# Nanobody binder to a Collinsella aerofaciens SMI1/KNR4 family protein

## Target and site

The target is an SMI1/KNR4 family protein from the gut bacterium Collinsella aerofaciens; the sequence used may be a single domain of it.

Target sequence: MSDVYQGLSGLPNFRCLGAADSGAITEAEAKLGLSFSKEYRSYLESCSFASVNGHELTGICKSPRLDVVGATRAERGNWPDIDPAWYVLERTGVDGIVAWQDADGIVYFSIPGSGYMVVCDSLLEYVKR

The binder is a nanobody (VHH).

Starting binder sequence: EVQLVESGGGVVQPGGSLRLSCAASGSISESSIWAWYRQAPGKQRELVALITSRGKTKSADSVKGRFTISRVNAKDTVYLQMNSLRPEDTALYYCYMRDYYGYTDSEYWGQGTLVTVSS

The predicted pose of the binder on its target:
């Protein structure tokens, strides 16, 4: 059982769908042309999708809004200067803010009118907020 | 209450070096991420470099290999070593820190320190 799953499961209102197939995770990376952080990959290996503490994380799922490939492709269209190595961690639904993550696990916001702001350095720290 | 105080800006010739420092006044949690941003006249503010609580660093491509961010946790201080400076690096440089311990999420900005690279 992963440390990421244990951390998520200790937070309020945790819901987790079954693990994503390892091949599907690798295929998502290939489709996006990037690498997931070790933490995000571990999350997907435990939960194809999760919601927790008021956050709806992207994952490997049928909903285009929550599917990491679909969400990232859509938001790259909205943020044409975004780093191509960043994938969408959460489409927050607040003020047009999007949370992105890179391969090192660093989390960034894209904020309309303000640009890109560094937020924190892990998925677990992100969802505590 | 936390305040960030920058120093080290100034006028330097192309190819020169400067070291910016940013010290926090007040208590800083172990769950903090620090960054330097810069803003040139007429341009959007851009991220230059960041350093995580565990010491992982990242730099913008435009400064990679020339600028190095570092932190000294015992002093609540972050540095930006700027080498091989170019006129295009002329900007107001801002220290930024985000403290995300527990359920808090507080961000702090310095007032900025001006760096001018000209002959």
């Amino acid at each position: 059982m992963s440390d990421v799953y244990q951390g998520l499961s200790g937070l309020p209102n945790f819901r987790c769908l079954g693990a994503a197939d390892s091949g599907a995770i690798t295929e998502a990376e290939a489709k996006l042309g990037l690498s997931f952080s070790k933490e995000y990959r571990s999350y997907l290996e435990s939960c194809s999708f999760a919601s927790v503490n008021g956050h709806e994380l992207t994952g490997i799922c049928k909903s285009p809004r929550l599917d990491v490939v679909g969400a990232t492709r859509a938001e790259r269209g909205n943020w044409p200067d975004i780093d191509p190595a960043w994938y969408v961690l959460e489409r927050t639904g607040v003020d047009g803010i999007v949370a992105w993550q890179d391969a090192d696990g660093i989390v960034y916001f894209s904020i309309p009118g303000s640009g890109y702001m560094v937020v924190c350095d892990s998925l677990l720290e992100y969802v505590k907020r | 209450e936390v305040q960030l105080v920058e120093s080290g800006g100034g006028v330097v010739q192309p190819g020169g070096s400067l070291r910016l420092s940013c010290a926090a006044s007040g208590s800083i949690s172990e769950s903090s991420i620090w960054a330097w941003y810069r803003q040139a006249p007429g341009k959007q503010r851009e991220l230059v470099a960041l350093i995580t609580s565990r010491g992982k660093t990242k730099s913008a491509d435009s400064v990679k290999g020339r600028f190095t961010i570092s932190r000294v946790n015992a002093k609540d201080t972050v540095y930006l070593q700027m080498n091989s400076l170019r006129p295009e690096d002329t900007a107001l440089y801002y220290c930024y820190m985000r403290d995300y311990y527990g359920y808090t999420d507080s961000e702090y900005w310095g007032q900025g320190t001006l760096v001018t690279v000209s002959s």

Residues are numbered sequentially along each chain shown, so binder numbers do not follow an antibody scheme. All structures and binding outcomes on this page are computed predictions; none has been measured.

The site on the target is a patch of β-strand with loops and a helix beside it. Its middle is largely hydrophobic: I106, Y108, F109, M117, V118 and C120. Charge surrounds that middle, with D102, D104, D121 and E125 acidic, and K128 and R129 basic.

In the starting model, binder I33, L50 and Y96 cover the hydrophobic middle, and Y37 hydrogen-bonds to the backbone of target Y116 and V118. Binder K56 and K58 pair with the target's acidic residues, while D105 pairs with R129. Each mutant below is built on the current lead and replaces it only if it is predicted to bind better.

## T52M and Y100D

Binder T52 packs against target I106 and D121. Y100 lies against C120 and E125 and hydrogen-bonds to D121. As long as T52M and Y100D are included together, the binder is predicted to underperform the current lead by a wide margin, so the starting design stays in place. The model no longer places either new side chain reliably. A likely contributor is Y100D, which swaps an aromatic ring for a negative charge near two acidic target residues, though the pair is not separated.

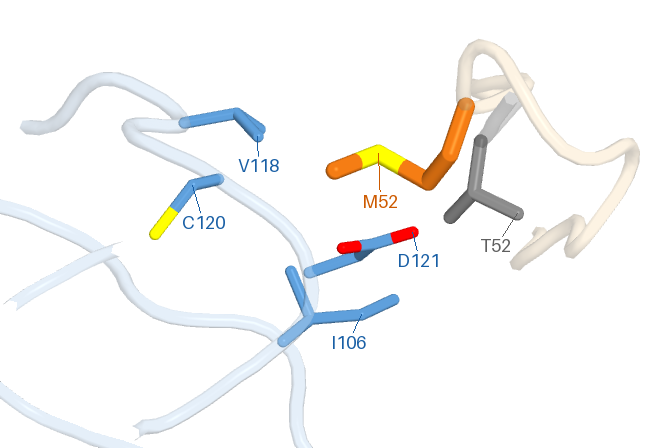
T52M with target residues I106, V118, C120 and D121; the old side chain is gray, the new one orange and the target blue. These views use one predicted model apiece and draw its polar contacts as dashes; the text goes by what most predictions agree on, which may be fewer bonds.

## I33S, Y96W and D105K

I33 packs on target V118 and C120. Y96 packs on M117 and V118 and hydrogen-bonds to the backbone of V118. D105 forms a salt bridge with R129. Introducing I33S, Y96W and D105K together is predicted to lower binding to the target greatly, and the lead is unchanged. No dependable placement remains for the three new residues. D105K probably hurts, since it sets a positive charge against R129, but the substitutions are not tested apart.

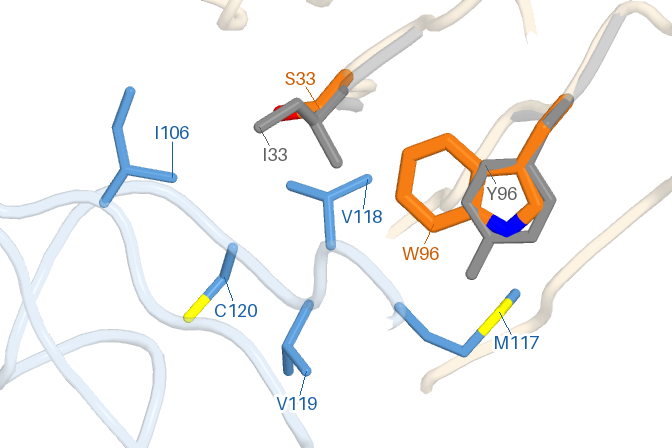
I33S and Y96W, laid onto the earlier design's pose, with target residues I106, M117, V118, V119 and C120.

## I33D, S53T and Y100L

This mutant changes I33 and Y100 again, with the contacts described above, plus S53, which hydrogen-bonds to target D121. Bottom line on I33D, S53T and Y100L: much poorer predicted binding, and the lead stands. The model again gives no trustworthy position for the new side chains. I33D puts a charge where the binder had met hydrophobic V118, a plausible source of trouble, but the shares of the three cannot be told apart.

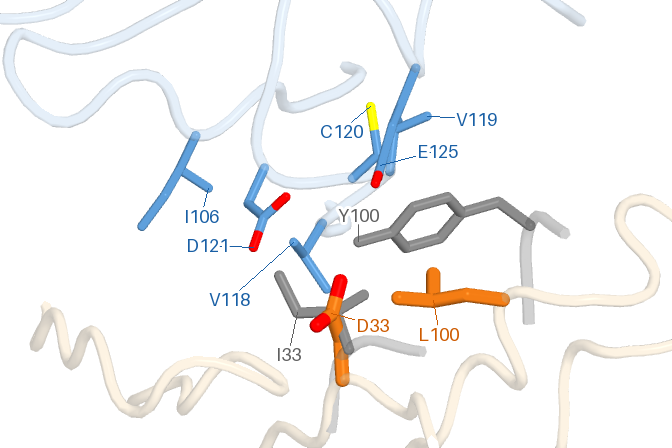
I33D and Y100L with target residues I106, V118, V119, C120, D121 and E125.

## S31T

S31 sits in CDR1 and makes no lasting contact with the target. As long as S31T is included, the binder is predicted to outbind the current lead, so this mutant becomes the new lead. T31 only grazes E125. Elsewhere, L47 now packs on V118, R98 adds F109 to its packing on V119, and Y100 trades its contacts with C120, D121 and E125 for a hydrogen bond to the backbone of K128. With gains and losses both present, the contacts do not clearly explain the result.

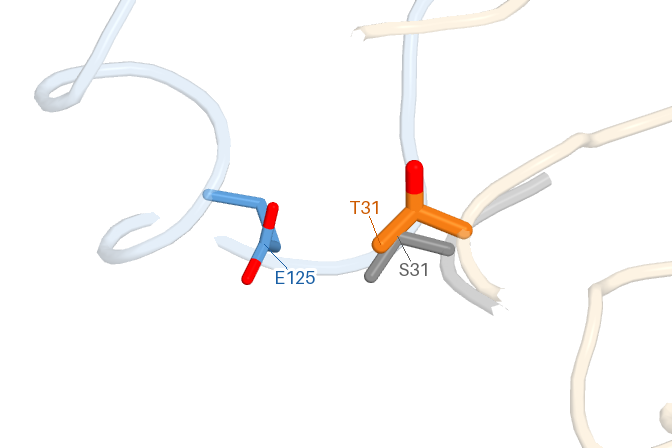
S31T with target residue E125.

## T52P, R98S and D105N

In the current lead, T52 still packs on I106 and D121, and D105 still pairs with R129. R98 packs on F109 and V119, despite having the like-charged R129 nearby. Introducing T52P, R98S and D105N is predicted to lower binding to the target by a large amount, and the lead is kept. The new residues have no settled position in the model. D105N removes the negative charge that faces R129, and R98S removes a long side chain from F109 and V119; either could contribute.

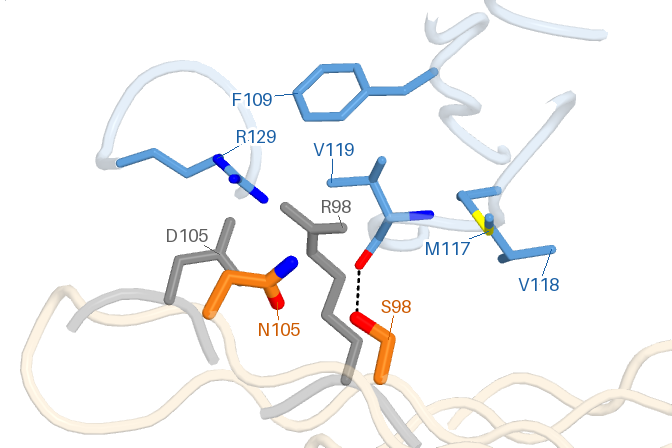
R98S and D105N with target residues F109, M117, V118, V119 and R129.

## W34M

W34 is in CDR1 and makes no steady contact with the target. Bottom line on W34M: poorer predicted binding, so the lead does not change. M34 does not reach the target either, yet the surroundings shift. Y100 regains packing on C120 and E125 and adds V119, while L47 loses V118, T52 loses D121 and R98 loses F109. The effect is probably indirect, with the large aromatic ring helping to support neighboring binder residues.

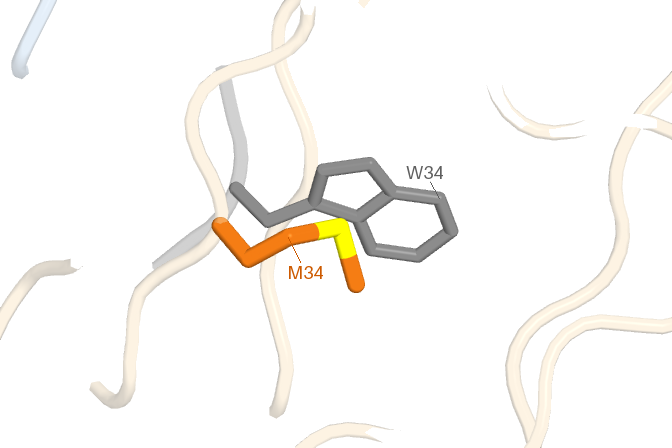
W34M, with no target residue close enough to be drawn.

## I33V, Y103G and E107A

I33 packs on V118 and C120, Y103 makes no steady contact, and E107 just brushes M117. As long as I33V, Y103G and E107A are included together, the binder is expected to outbind the current lead, and all three are carried forward. V33 keeps V118 but not C120, while G103 and A107 make no steady contact. T52 gains a hydrogen bond to D121, and R54 packs there and adds a hydrogen bond from its own backbone. In exchange, L47 loses V118 and K56 loses its packing and salt bridge with D104. The new D121 contacts may help, but no single substitution can be credited.

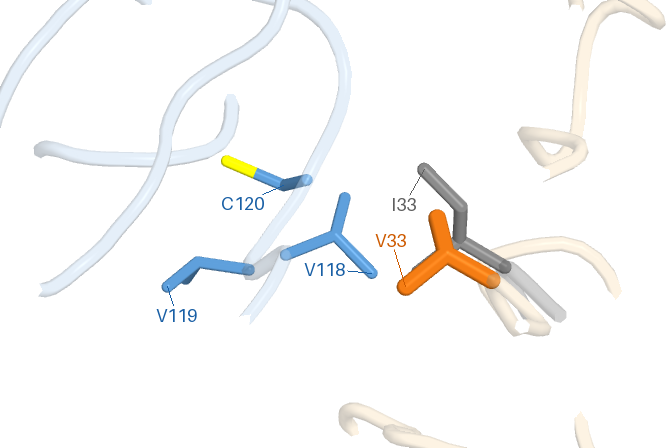
I33V with target residues V118, V119 and C120.

## V33H and Y96T

In the current lead, V33 packs on V118, and Y96 packs on M117 and V118 while hydrogen-bonding to the backbone of V118. Introducing V33H and Y96T is predicted to lower binding to the target sharply, and the lead remains. H33 finds new partners, packing on C120 and hydrogen-bonding to E125, but T96 only skims M117. A107 gains packing on M117, R54 loses its backbone hydrogen bond to D121, and K58 loses packing on D104. The likeliest weakness is threonine's small size and missing ring at 96, though H33 may also contribute.

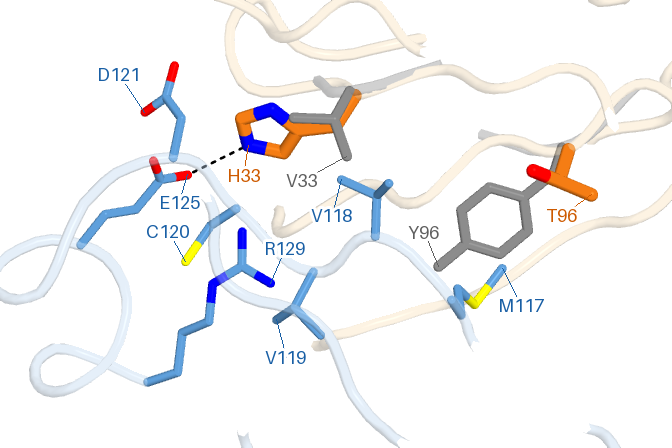
V33H and Y96T with target residues M117, V118, V119, C120, D121, E125 and R129.

## E30S and D99Q

Neither E30 in CDR1 nor D99 in CDR3 makes a steady contact with the target. Bottom line on E30S and D99Q: improved predicted binding, and the pair becomes part of the new lead. S30 still makes no steady contact, Q99 lightly touches R129, and V33 regains packing on C120. Both substitutions remove a negative charge, which may suit a site with several acidic residues. The contacts offer little support for that idea, and the two are not tested separately.

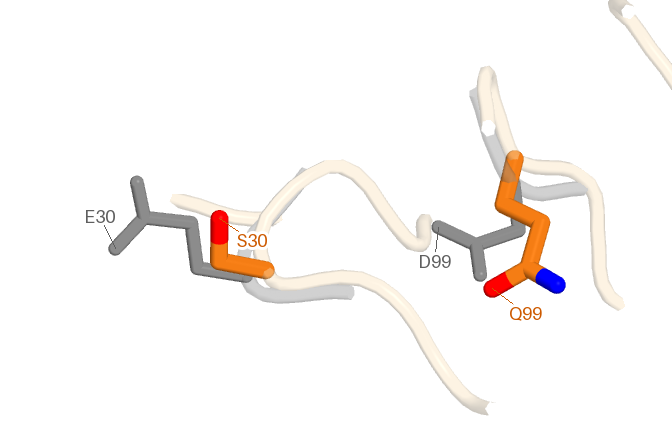
D99Q and E30S, with no target residue close enough to be drawn.

## S53K, K56W and D105Y

S53 now makes only slight contact with D121. K56 hydrogen-bonds to the backbone of D104 and D121 and packs on I106 and D121, while D105 keeps its salt bridge with R129. As long as S53K, K56W and D105Y are included together, the binder is predicted to fall far behind the current lead, which stays as it is. The model cannot place the new side chains with confidence. D105Y gives up the charge that pairs with R129, a probable part of the loss, but the three are not separated.

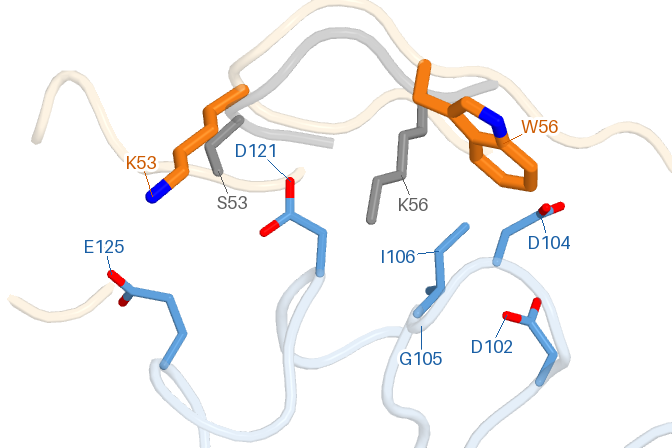
K56W and S53K, laid onto the earlier design's pose, with target residues D102, D104, G105, I106, D121 and E125.

## L50N

L50, in CDR2, packs on Y108 and V118. Introducing L50N is predicted to lower binding to the target, and the lead is retained. N50 keeps V118 but loses Y108. L47 gains V118, whereas T52 loses its hydrogen bond to D121, R54 its packing there, and K56 its packing on I106. As the only substitution, L50N accounts for the drop, probably because a polar side chain suits this hydrophobic spot less well than leucine.

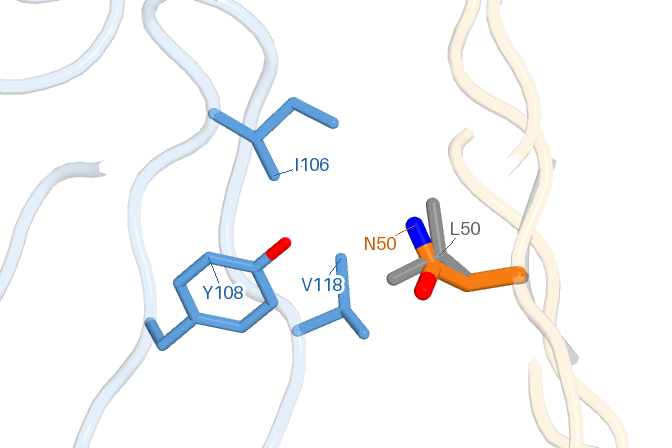
L50N with target residues I106, Y108 and V118.

## S53L and K58F

S53 touches D121 only lightly. K58 forms salt bridges with D102 and D104 and packs on D104 and I106. Bottom line on S53L and K58F: far poorer predicted binding, with no change of lead. L53 touches D121 as lightly as serine did, while F58 merely grazes D83 and Y108. T52 also loses I106, and R54 loses its backbone hydrogen bond to D121. The likely main cause is K58F, since phenylalanine has no charge to offer the two aspartates.

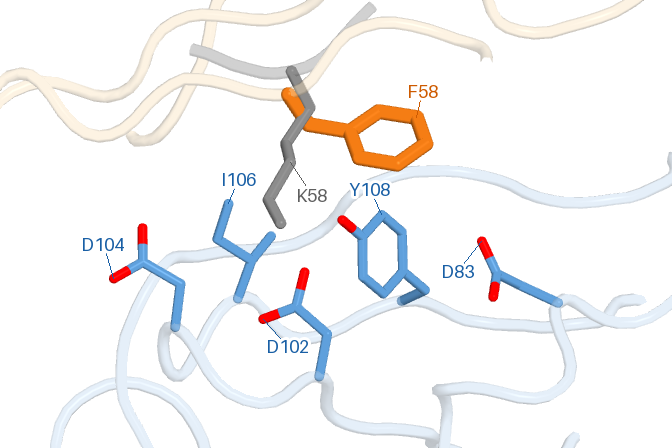
K58F with target residues D83, D102, D104, I106 and Y108.

## T31R and Y96V

T31 lightly touches E125 and R129, and Y96 keeps its packing on M117 and V118 and its hydrogen bond to the V118 backbone. As long as T31R and Y96V are included together, the binder is predicted to underperform the current lead badly, so the lead holds. R31 does form a salt bridge with E125, but it also sits near the like-charged K128. V96 scarcely meets M117, and R54 loses its backbone hydrogen bond to D121. The loss of tyrosine's ring and hydroxyl at 96 probably outweighs the new salt bridge.

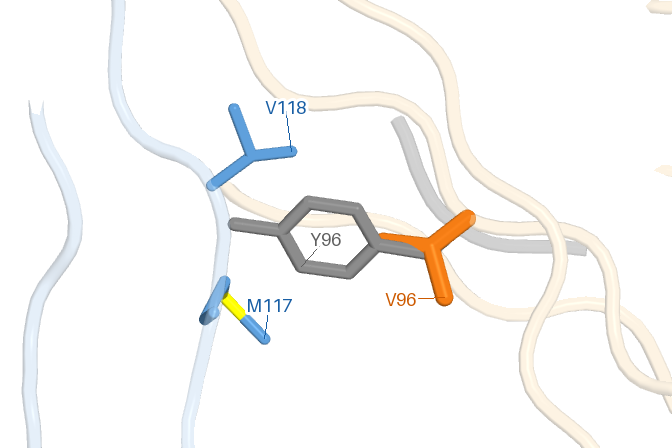
Y96V with target residues M117 and V118.

## S53E, R54K and K56P

S53 brushes D121. R54 packs on D121, forms a salt bridge with it and adds a backbone hydrogen bond, while K56 reaches D104, I106 and D121 as before. Introducing S53E, R54K and K56P is predicted to leave binding to the target about the same, and the current lead is kept. E53 still brushes D121, K54 keeps the packing and salt bridge, and P56 makes no steady contact. L47 gains V118, and K58 loses its packing on D104. The positive charge kept at 54 may help offset what is lost at 56.

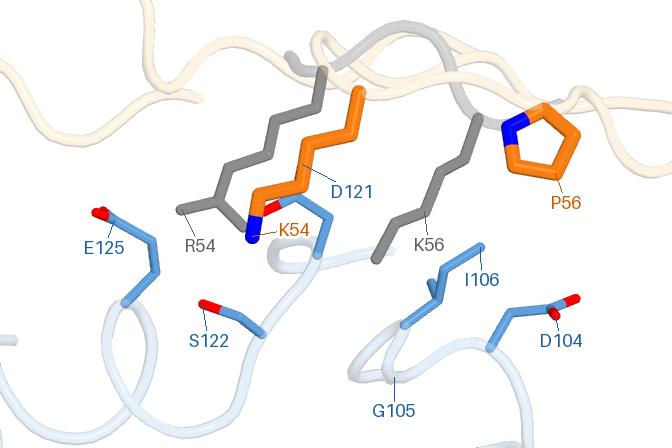
K56P and R54K with target residues D104, G105, I106, D121, S122 and E125.

## V33I

V33 packs on V118 and C120. Bottom line on V33I: predicted binding essentially unaffected, and the lead keeps V33. I33 packs on the same two residues. L50 gains I106, and K56 gains packing and a salt bridge with D104, while T52 and R54 lose their hydrogen bonds to D121 and R54 its packing there. Valine and isoleucine are both hydrophobic and close in size, which fits the small effect.

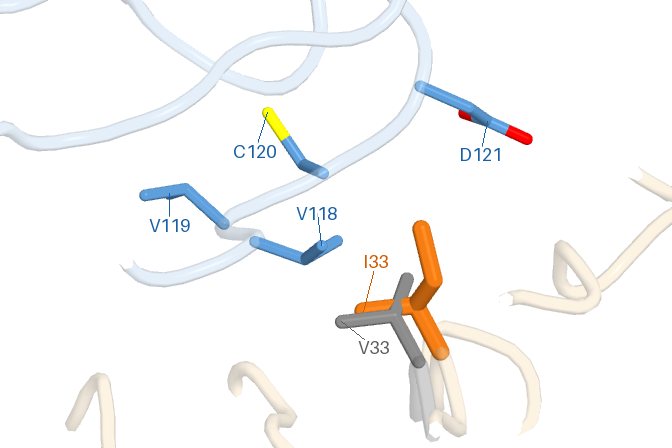
V33I with target residues V118, V119, C120 and D121.

## Final design

The best design overall is the E30S and D99Q mutant, which also carries S31T, I33V, Y103G and E107A. It is predicted to bind far better than the starting design, through a confidently modeled interface.

Final binder sequence: EVQLVESGGGVVQPGGSLRLSCAASGSISSTSVWAWYRQAPGKQRELVALITSRGKTKSADSVKGRFTISRVNAKDTVYLQMNSLRPEDTALYYCYMRQYYGGTDSAYWGQGTLVTVSS

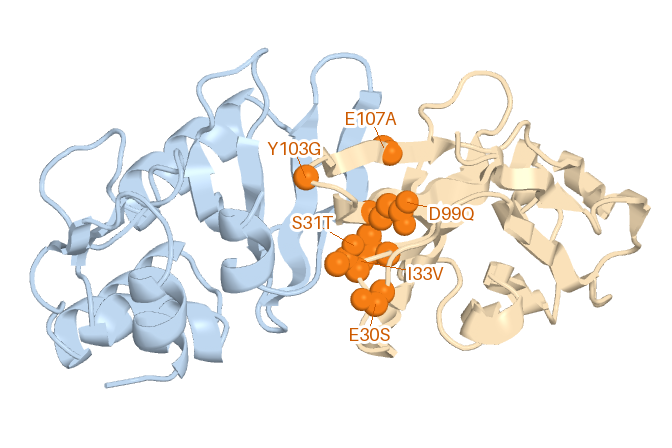
The whole final complex, with the target pale blue, the binder pale orange and the side chains that differ from the start shown as orange spheres.

## What this target wants from a binder

The predictions favor a hydrophobic center ringed by matched charges. At 33, valine or isoleucine suits V118 and C120; serine, aspartate and histidine appear only in mutants that fare much worse, always with other changes. Leucine at 50 has the clearest support, because L50N alone weakens predicted binding. Tyrosine at 96 looks important for M117 and V118: tryptophan, threonine and valine all accompany large losses, though never alone.

Around that center, the predictions favor a positive side chain at 58 for D102 and D104, and a negative one at 105 for R129. Lysine, asparagine and tyrosine at 105 all coincide with large losses, again in combinations. A positive residue at 54 suits D121, and arginine and lysine both appear to serve. Position 56 seems more forgiving, since proline is tolerated there alongside S53E and R54K.

T52, R98 and Y100 are best kept until their replacements are tested singly. W34 also merits keeping despite making no steady contact with the target. Threonine at 31 is favored on its own evidence, while the benefits of the 30/99 pair and the 33/103/107 trio belong to each group as a whole. Above all, the predictions advise against putting polar or charged groups into the hydrophobic center, or removing the charges that pair at its edge.